# Fitting a minibinder to glycerol dehydratase

This site on glycerol dehydratase from *Vagococcus carniphilus* mixes hydrophobic side chains with basic residues and exposed loop backbone. A binder has to cover the greasy parts without stranding polar groups away from water. The starting point was a helical minibinder of 84 residues.

Target sequence: MRVMVDLFVKPVIMFSYTKEVNQEIIQPILNGLEEEGIPFLLEEKEIMNINAEAYVGAVASSLQVGICCDEEMIVIHHKNLKEDEPYMMLTRYQTRPKEQLKNFGANAARLVKGIPFKVIE

Starting binder: QDDDDEDVRLSPSASERQKFSNPEILESIFEAMDKYIRWLENELQRLESSGDGEENEERIERLERRLAEFKEYRRDALRRLRQQ

Modelled complex:
Amino acid sequence: MRVMVDLFVKPVIMFSYTKEVNQEIIQPILNGLEEEGIPFLLEEKEIMNINAEAYVGAVASSLQVGICCDEEMIVIHHKNLKEDEPYMMLTRYQTRPKEQLKNFGANAARLVKGIPFKVIE
Amino acid sequence: QDDDDEDVRLSPSASERQKFSNPEILESIFEAMDKYIRWLENELQRLESSGDGEENEERIERLERRLAEFKEYRRDALRRLRQQ
């Protein structure tokens, strides 16, 4: 009964968020992921440590990338990093220009693809 | 470590781009692209066998272009791994 490992389940970036996050504000980040063509799974969770949860997502992701955000910051993590050293983070993200947020989301996808990142400015 | 004056904290720096030449990171890129390519190939097969080619033609072409693009990313990762 080993067939479940080979079921061709859609590979996704794991994207977790706390219930306090306004999903309209993270939509530009999701648009960046979509434009880069990398799928994601969005999941609401109770999160005590943003870095740790993003790391858990990266380990669970077959694409080896996890994203986690709360009201204050958003983190991109990778399975091969140390749990407390996320790949990239953005503080006070809810007040940033939509284009900056879109590029941040695109960079999570570009981490999967191994191609150069967009500038976050 | 570089200090960014902006509210953006990037653990990856110039050394992060060098980490893409690191075998563990390159292997991760290869594995991720391999899994997604396999899924895309299966999805493309399902669409081609659905029997409604007119409605699926544009979607099939988009998926084929994406598949070709991601195969290049996989090849690039494998090439760099072999240079280790």

All structures and binding changes here were predicted computationally, and none was measured. Every mutation was in the binder.

## D7A+I29F+R80L

Binder Asp7 hydrogen-bonded to target Thr91 and Arg96 and formed a salt bridge with Arg92. Ile29 rested on target Gly114, which binder Arg80 grazed.

The combination was predicted to impair binding and was dropped. Ala7 made a backbone hydrogen bond to target Leu90, Phe29 added target Lys113, and Leu80 had no stable partner. Losing the salt bridge may have contributed, but no mutation was isolated.

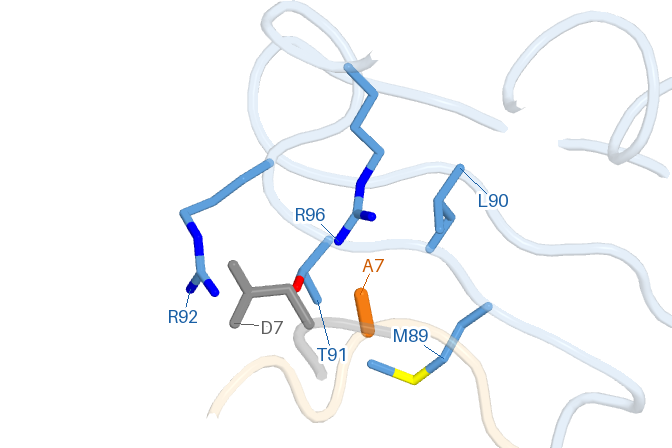
D7A near target Thr91, Arg92 and Arg96, with the old side chain gray, the new one orange and target residues blue. Throughout, dashed lines are the polar contacts of just the one model drawn; the text goes by what most predictions agree on, which may be fewer bonds.

## F20Y+S28R

Binder Phe20 lay against target Gly114, while Ser28 hydrogen-bonded to target Gln64 and Asn80.

The modelled interface deteriorated sharply, and the starting design stayed. No reliable pose emerged, so contacts could not explain the result. Arginine may have been too large for the serine's space, though the tyrosine could also have been responsible.

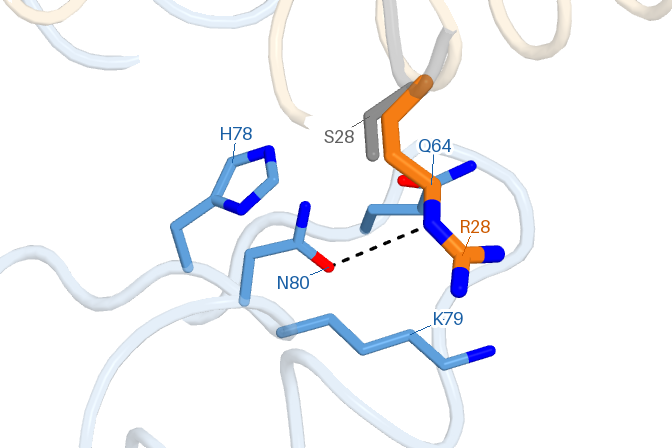
S28R with target Gln64, His78 and Asn80.

## D2P+M33L

Binder Asp2 had no lasting contact, and Met33, in helix 3, packed against target Val112 and Lys113.

The predicted effect was positive, making this the best design so far. Pro2 remained off the interface, Leu33 kept only Lys113, and binder Glu69 gained a salt bridge to that lysine. The shorter leucine may have fitted better, although its effect was not separated from the proline's.

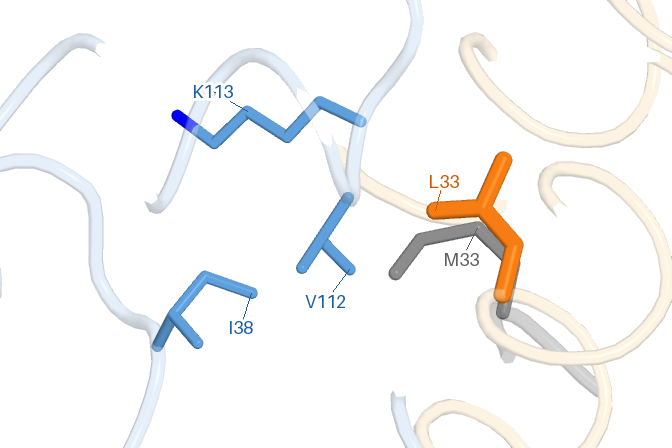
M33L beside target Ile38, Val112 and Lys113.

## E6L

Binder Glu6, in helix 1, only brushed target Thr91.

Predicted binding was essentially unchanged, and the variant was set aside. Leu6 merely grazed target Arg92, suggesting that this position offered little surface to bury.

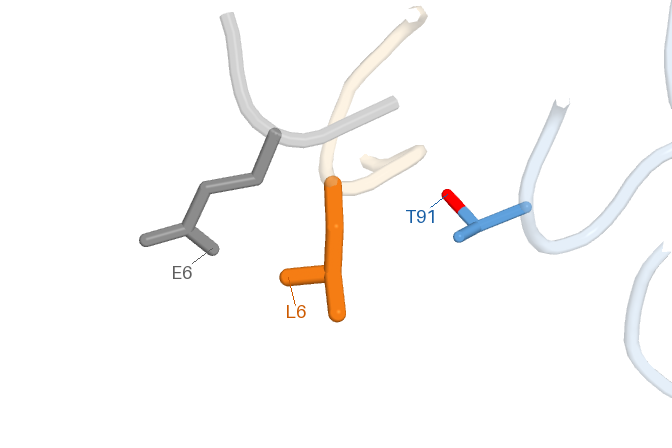
E6L near target Thr91.

## F70W

Binder Phe70, in helix 4, packed against target Ile38 and Lys113.

Tryptophan was predicted to destabilize the complex greatly and was rejected. It reached target Val112 as well, while the salt bridge from binder Glu69 to target Lys113 disappeared. The larger ring probably crowded the site despite its added contact.

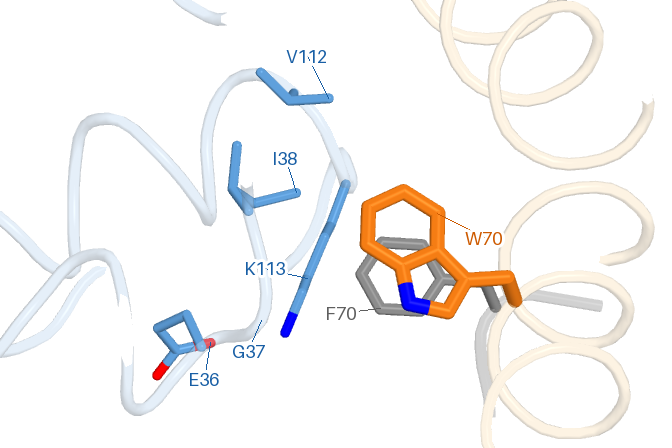
F70W among target Ile38, Val112 and Lys113.

## F70M

The same binder phenylalanine, lying against target Ile38 and Lys113, became methionine.

This was predicted to improve binding and was carried forward. Met70 kept those partners, and binder Leu10 picked up target Phe117. The Glu69 salt bridge vanished here too, so its loss alone could hardly explain the tryptophan result. A slender, flexible hydrophobic chain probably suited the space better than either ring.

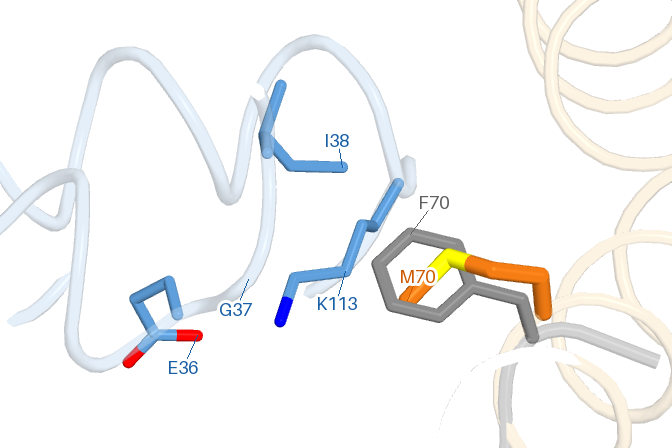
F70M beside target Ile38 and Lys113.

## D7Y+M70D+Y73D

Binder Asp7 now hydrogen-bonded to target Thr91 and paired with Arg96. Met70 touched target Ile38 and Lys113, and Tyr73 covered target Lys113 and Ile115.

The predicted effect was strongly negative, so none was kept. The binder shifted, Tyr7 and Asp70 barely reached the target, and Asp73 retained only Ile115. Short carboxylates probably replaced hydrophobic packing poorly, even near a lysine, though Tyr7 may have shared the blame.

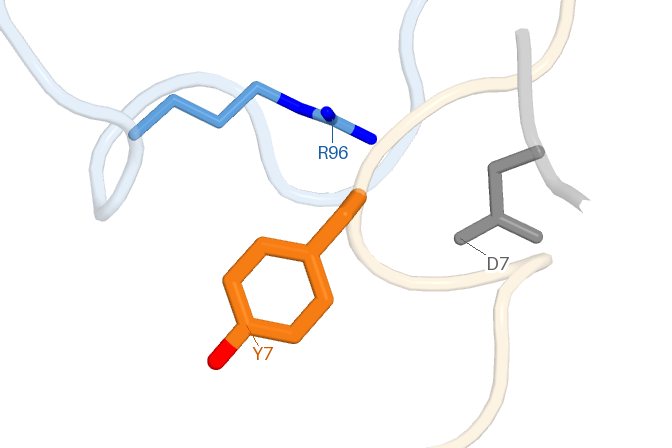
D7Y near target Arg96, with the old binder laid onto the new pose.

## D4E+Q18R+Y36F

Binder Asp4 formed a salt bridge with target Arg92. Gln18 hydrogen-bonded to target Tyr87 and touched Pro116 and Phe117. Tyr36 hydrogen-bonded to the backbone of target Gly37 and packed on Ile38 and Pro39.

The modelled interface held level, and the best design so far stood. Glu4 lost contact, Arg18 kept only Phe117, and Phe36 preserved the packing. The ring at position 36 seemed to matter more than its hydroxyl.

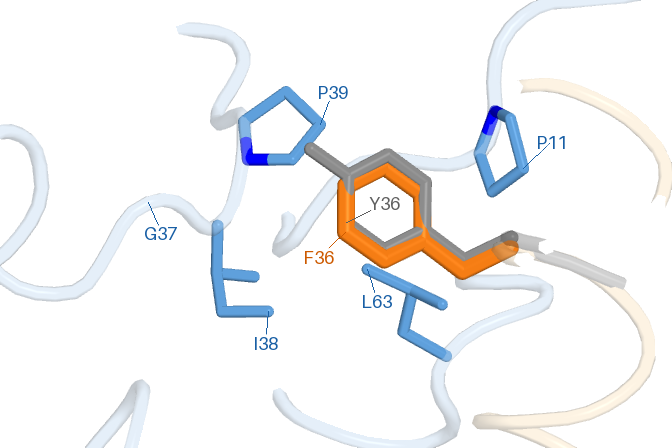
Y36F with target Gly37, Ile38 and Pro39.

## A14P+I29V+Y73I

Binder Ala14 touched target Tyr87, Ile29 met target Gly114, and Tyr73 lay across target Lys113 and Ile115.

These mutations were expected neither to help nor to hurt, and were not retained. Pro14 lost contact, Val29 touched Lys113 and Gly114, and Ile73 held only Lys113. Smaller hydrophobic residues apparently sufficed against this stretch of the target.

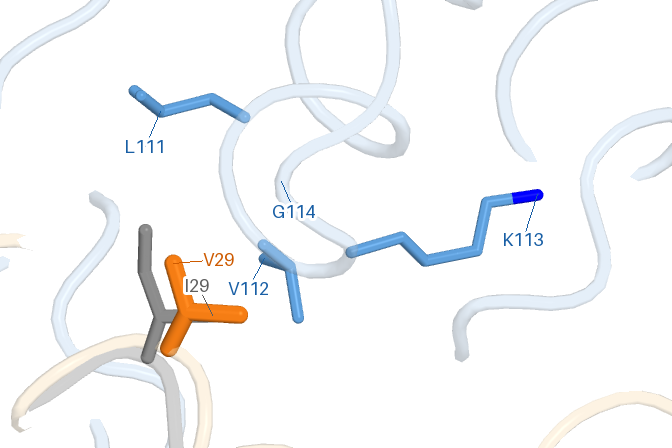
I29V beside target Lys113 and Gly114.

## N42A

Binder Asn42, in helix 3, rested against target Phe8.

Alanine left predicted binding about the same and was not adopted. The contact disappeared and the pose shifted, suggesting that the asparagine had contributed little.

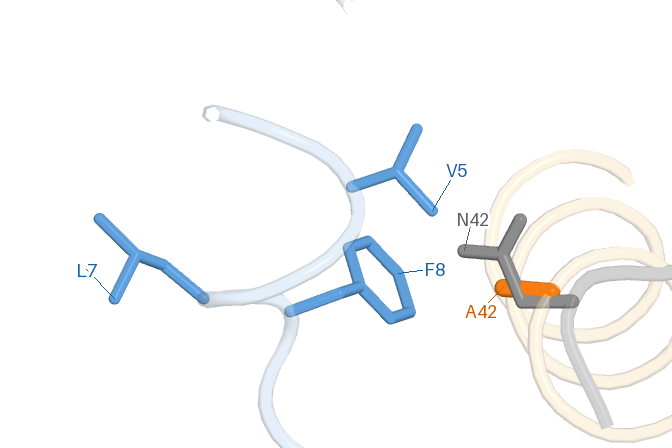
N42A near target Leu7 and Phe8.

## Q18E

Binder Gln18, in helix 2, hydrogen-bonded to target Tyr87 and packed against Pro116 and Phe117.

The predicted effect was neutral, so glutamine stayed. Glu18 made no persistent contact. Together with the earlier arginine variant, this suggested a permissive position.

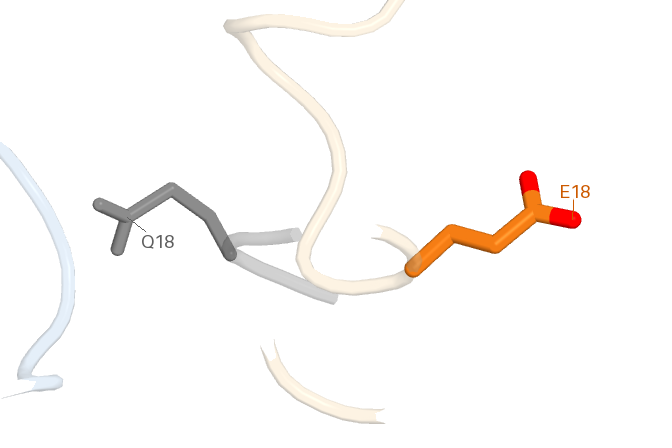
Q18E, with the old binder laid onto the new pose and no target residue close enough to draw.

## E6L+E24R+S28G

Binder Glu6 had no stable partner, Glu24 skimmed target Asn80, and Ser28 hydrogen-bonded to target Gln64 and His78.

The trio was predicted to stabilize the complex and became the best design so far. Leu6 made no lasting contact, Arg24 formed a backbone hydrogen bond with Asn80, and Gly28 lightly touched Gln64, His78 and Asn80. Binder Arg17 gained a hydrogen bond to the backbone of target Tyr87, and Phe20 gained target Leu111 and Phe117. Since E6L alone had been neutral, the helix 3 mutations were the likelier cause, perhaps by letting the helix settle differently.

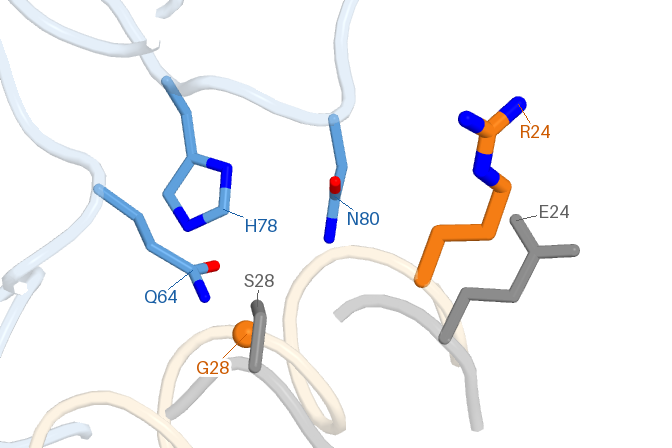
S28G and E24R with target Gln64, His78 and Asn80.

## D7N+I25L+Y73H

Binder Asp7 by now lacked a steady partner. Ile25 packed against target His78, Leu81 and Tyr87, and Tyr73 against target Lys113 and Ile115.

No clear change in binding was predicted, and the variant was dropped. Asn7 made backbone hydrogen bonds with target Thr91 and Arg96, Leu25 traded Tyr87 for target Leu111, and His73 kept the tyrosine's partners. The conservative replacements seemed to preserve enough packing.

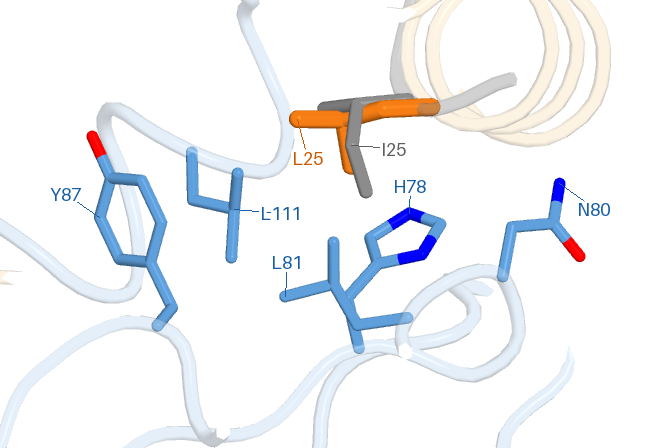
I25L among target His78, Leu81, Tyr87 and Leu111.

## F20T+L33F

Binder Phe20, in a loop, covered target Leu111, Gly114, Ile115 and Phe117. Leu33 lay against target Lys113.

The pair was expected to hurt binding severely and was discarded. Thr20 lost contact, Phe33 still touched Lys113, and the binder shifted, parting its Arg17 from target Tyr87. Lost packing at position 20 or excess bulk at 33 could each have contributed.

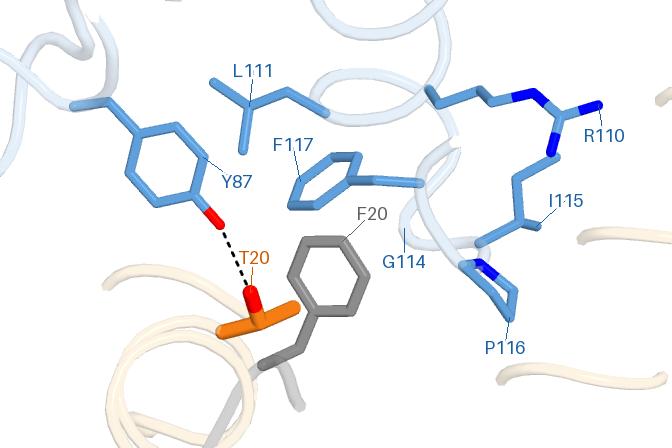
F20T near target Leu111, Gly114, Ile115 and Phe117.

## I25L+G51P+Q83A

Binder Ile25 sat against target His78, Leu81 and Tyr87, while Gly51 and Gln83 had no stable contacts.

Predicted binding stayed level, and nothing was carried forward. Leu25 kept His78 and Leu81, while Pro51 and Ala83 remained off the interface. Either isomer apparently suited position 25.

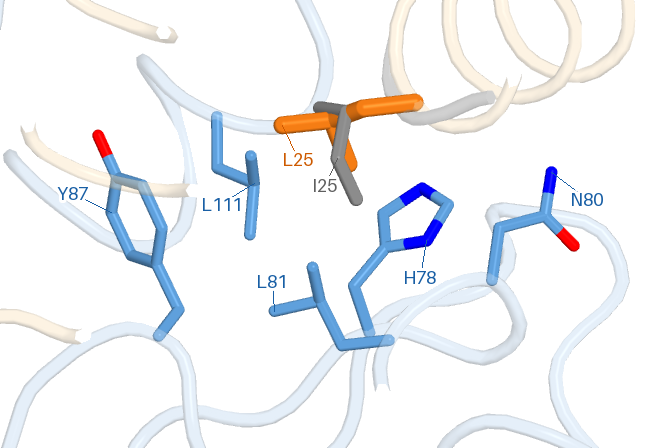
I25L with target His78, Leu81 and Tyr87.

## A14M+F20E+Y73H

Binder Ala14 had no lasting contact. Phe20 packed on target Leu111, Gly114, Ile115 and Phe117, and Tyr73 on target Lys113 and Ile115.

The modelled interface was about as good as before, so the best design so far remained. Met14 grazed target Leu81, His73 preserved the packing, and Glu20 lost contact. Unless the other mutations compensated, Phe20 was dispensable, which made L33F the stronger suspect in the F20T+L33F result.

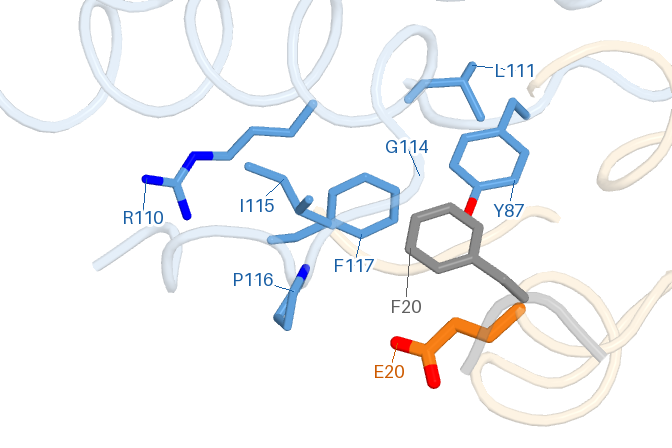
F20E near target Leu111, Gly114, Ile115 and Phe117.

## What the target wants from a binder

The best design overall carried D2P+E6L+E24R+S28G+M33L+F70M. It had a confidently modelled interface and was predicted to bind far better than the start.

Final binder: QPDDDLDVRLSPSASERQKFSNPRILEGIFEALDKYIRWLENELQRLESSGDGEENEERIERLERRLAEMKEYRRDALRRLRQQ

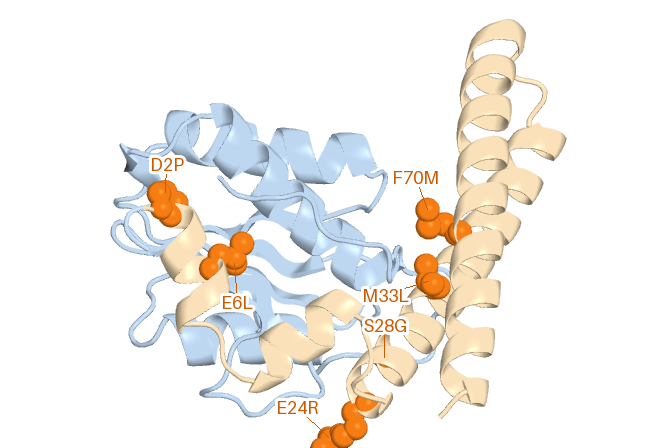
The final complex, with the target pale blue, the binder pale orange and side chains that differ from the start as orange spheres.

The predictions favored moderately sized hydrophobic residues around target Lys113 to Ile115. Methionine at binder position 70 had the clearest support, alongside leucine at 33 and isoleucine or valine at 29. Position 73 tolerated tyrosine, histidine or isoleucine.

Binder helix 3 carried much of the remaining modelled interface: isoleucine or leucine at 25 against target His78 and Leu81, an aromatic ring at 36 against target Ile38 and Pro39, and the unvaried Trp39 against target Lys10 and Pro11. Near target Gln64 and Asn80, the predictions favored binder Arg24 together with Gly28. Binder positions 6, 18 and 42 appeared forgiving.

The clearest thing to avoid was tryptophan at binder position 70. Arginine at 28, phenylalanine at 33 and aspartate at 70 or 73 also appeared in variants with large predicted losses, though always with other mutations. Overall, the predictions favored a close hydrophobic fit over added bulk.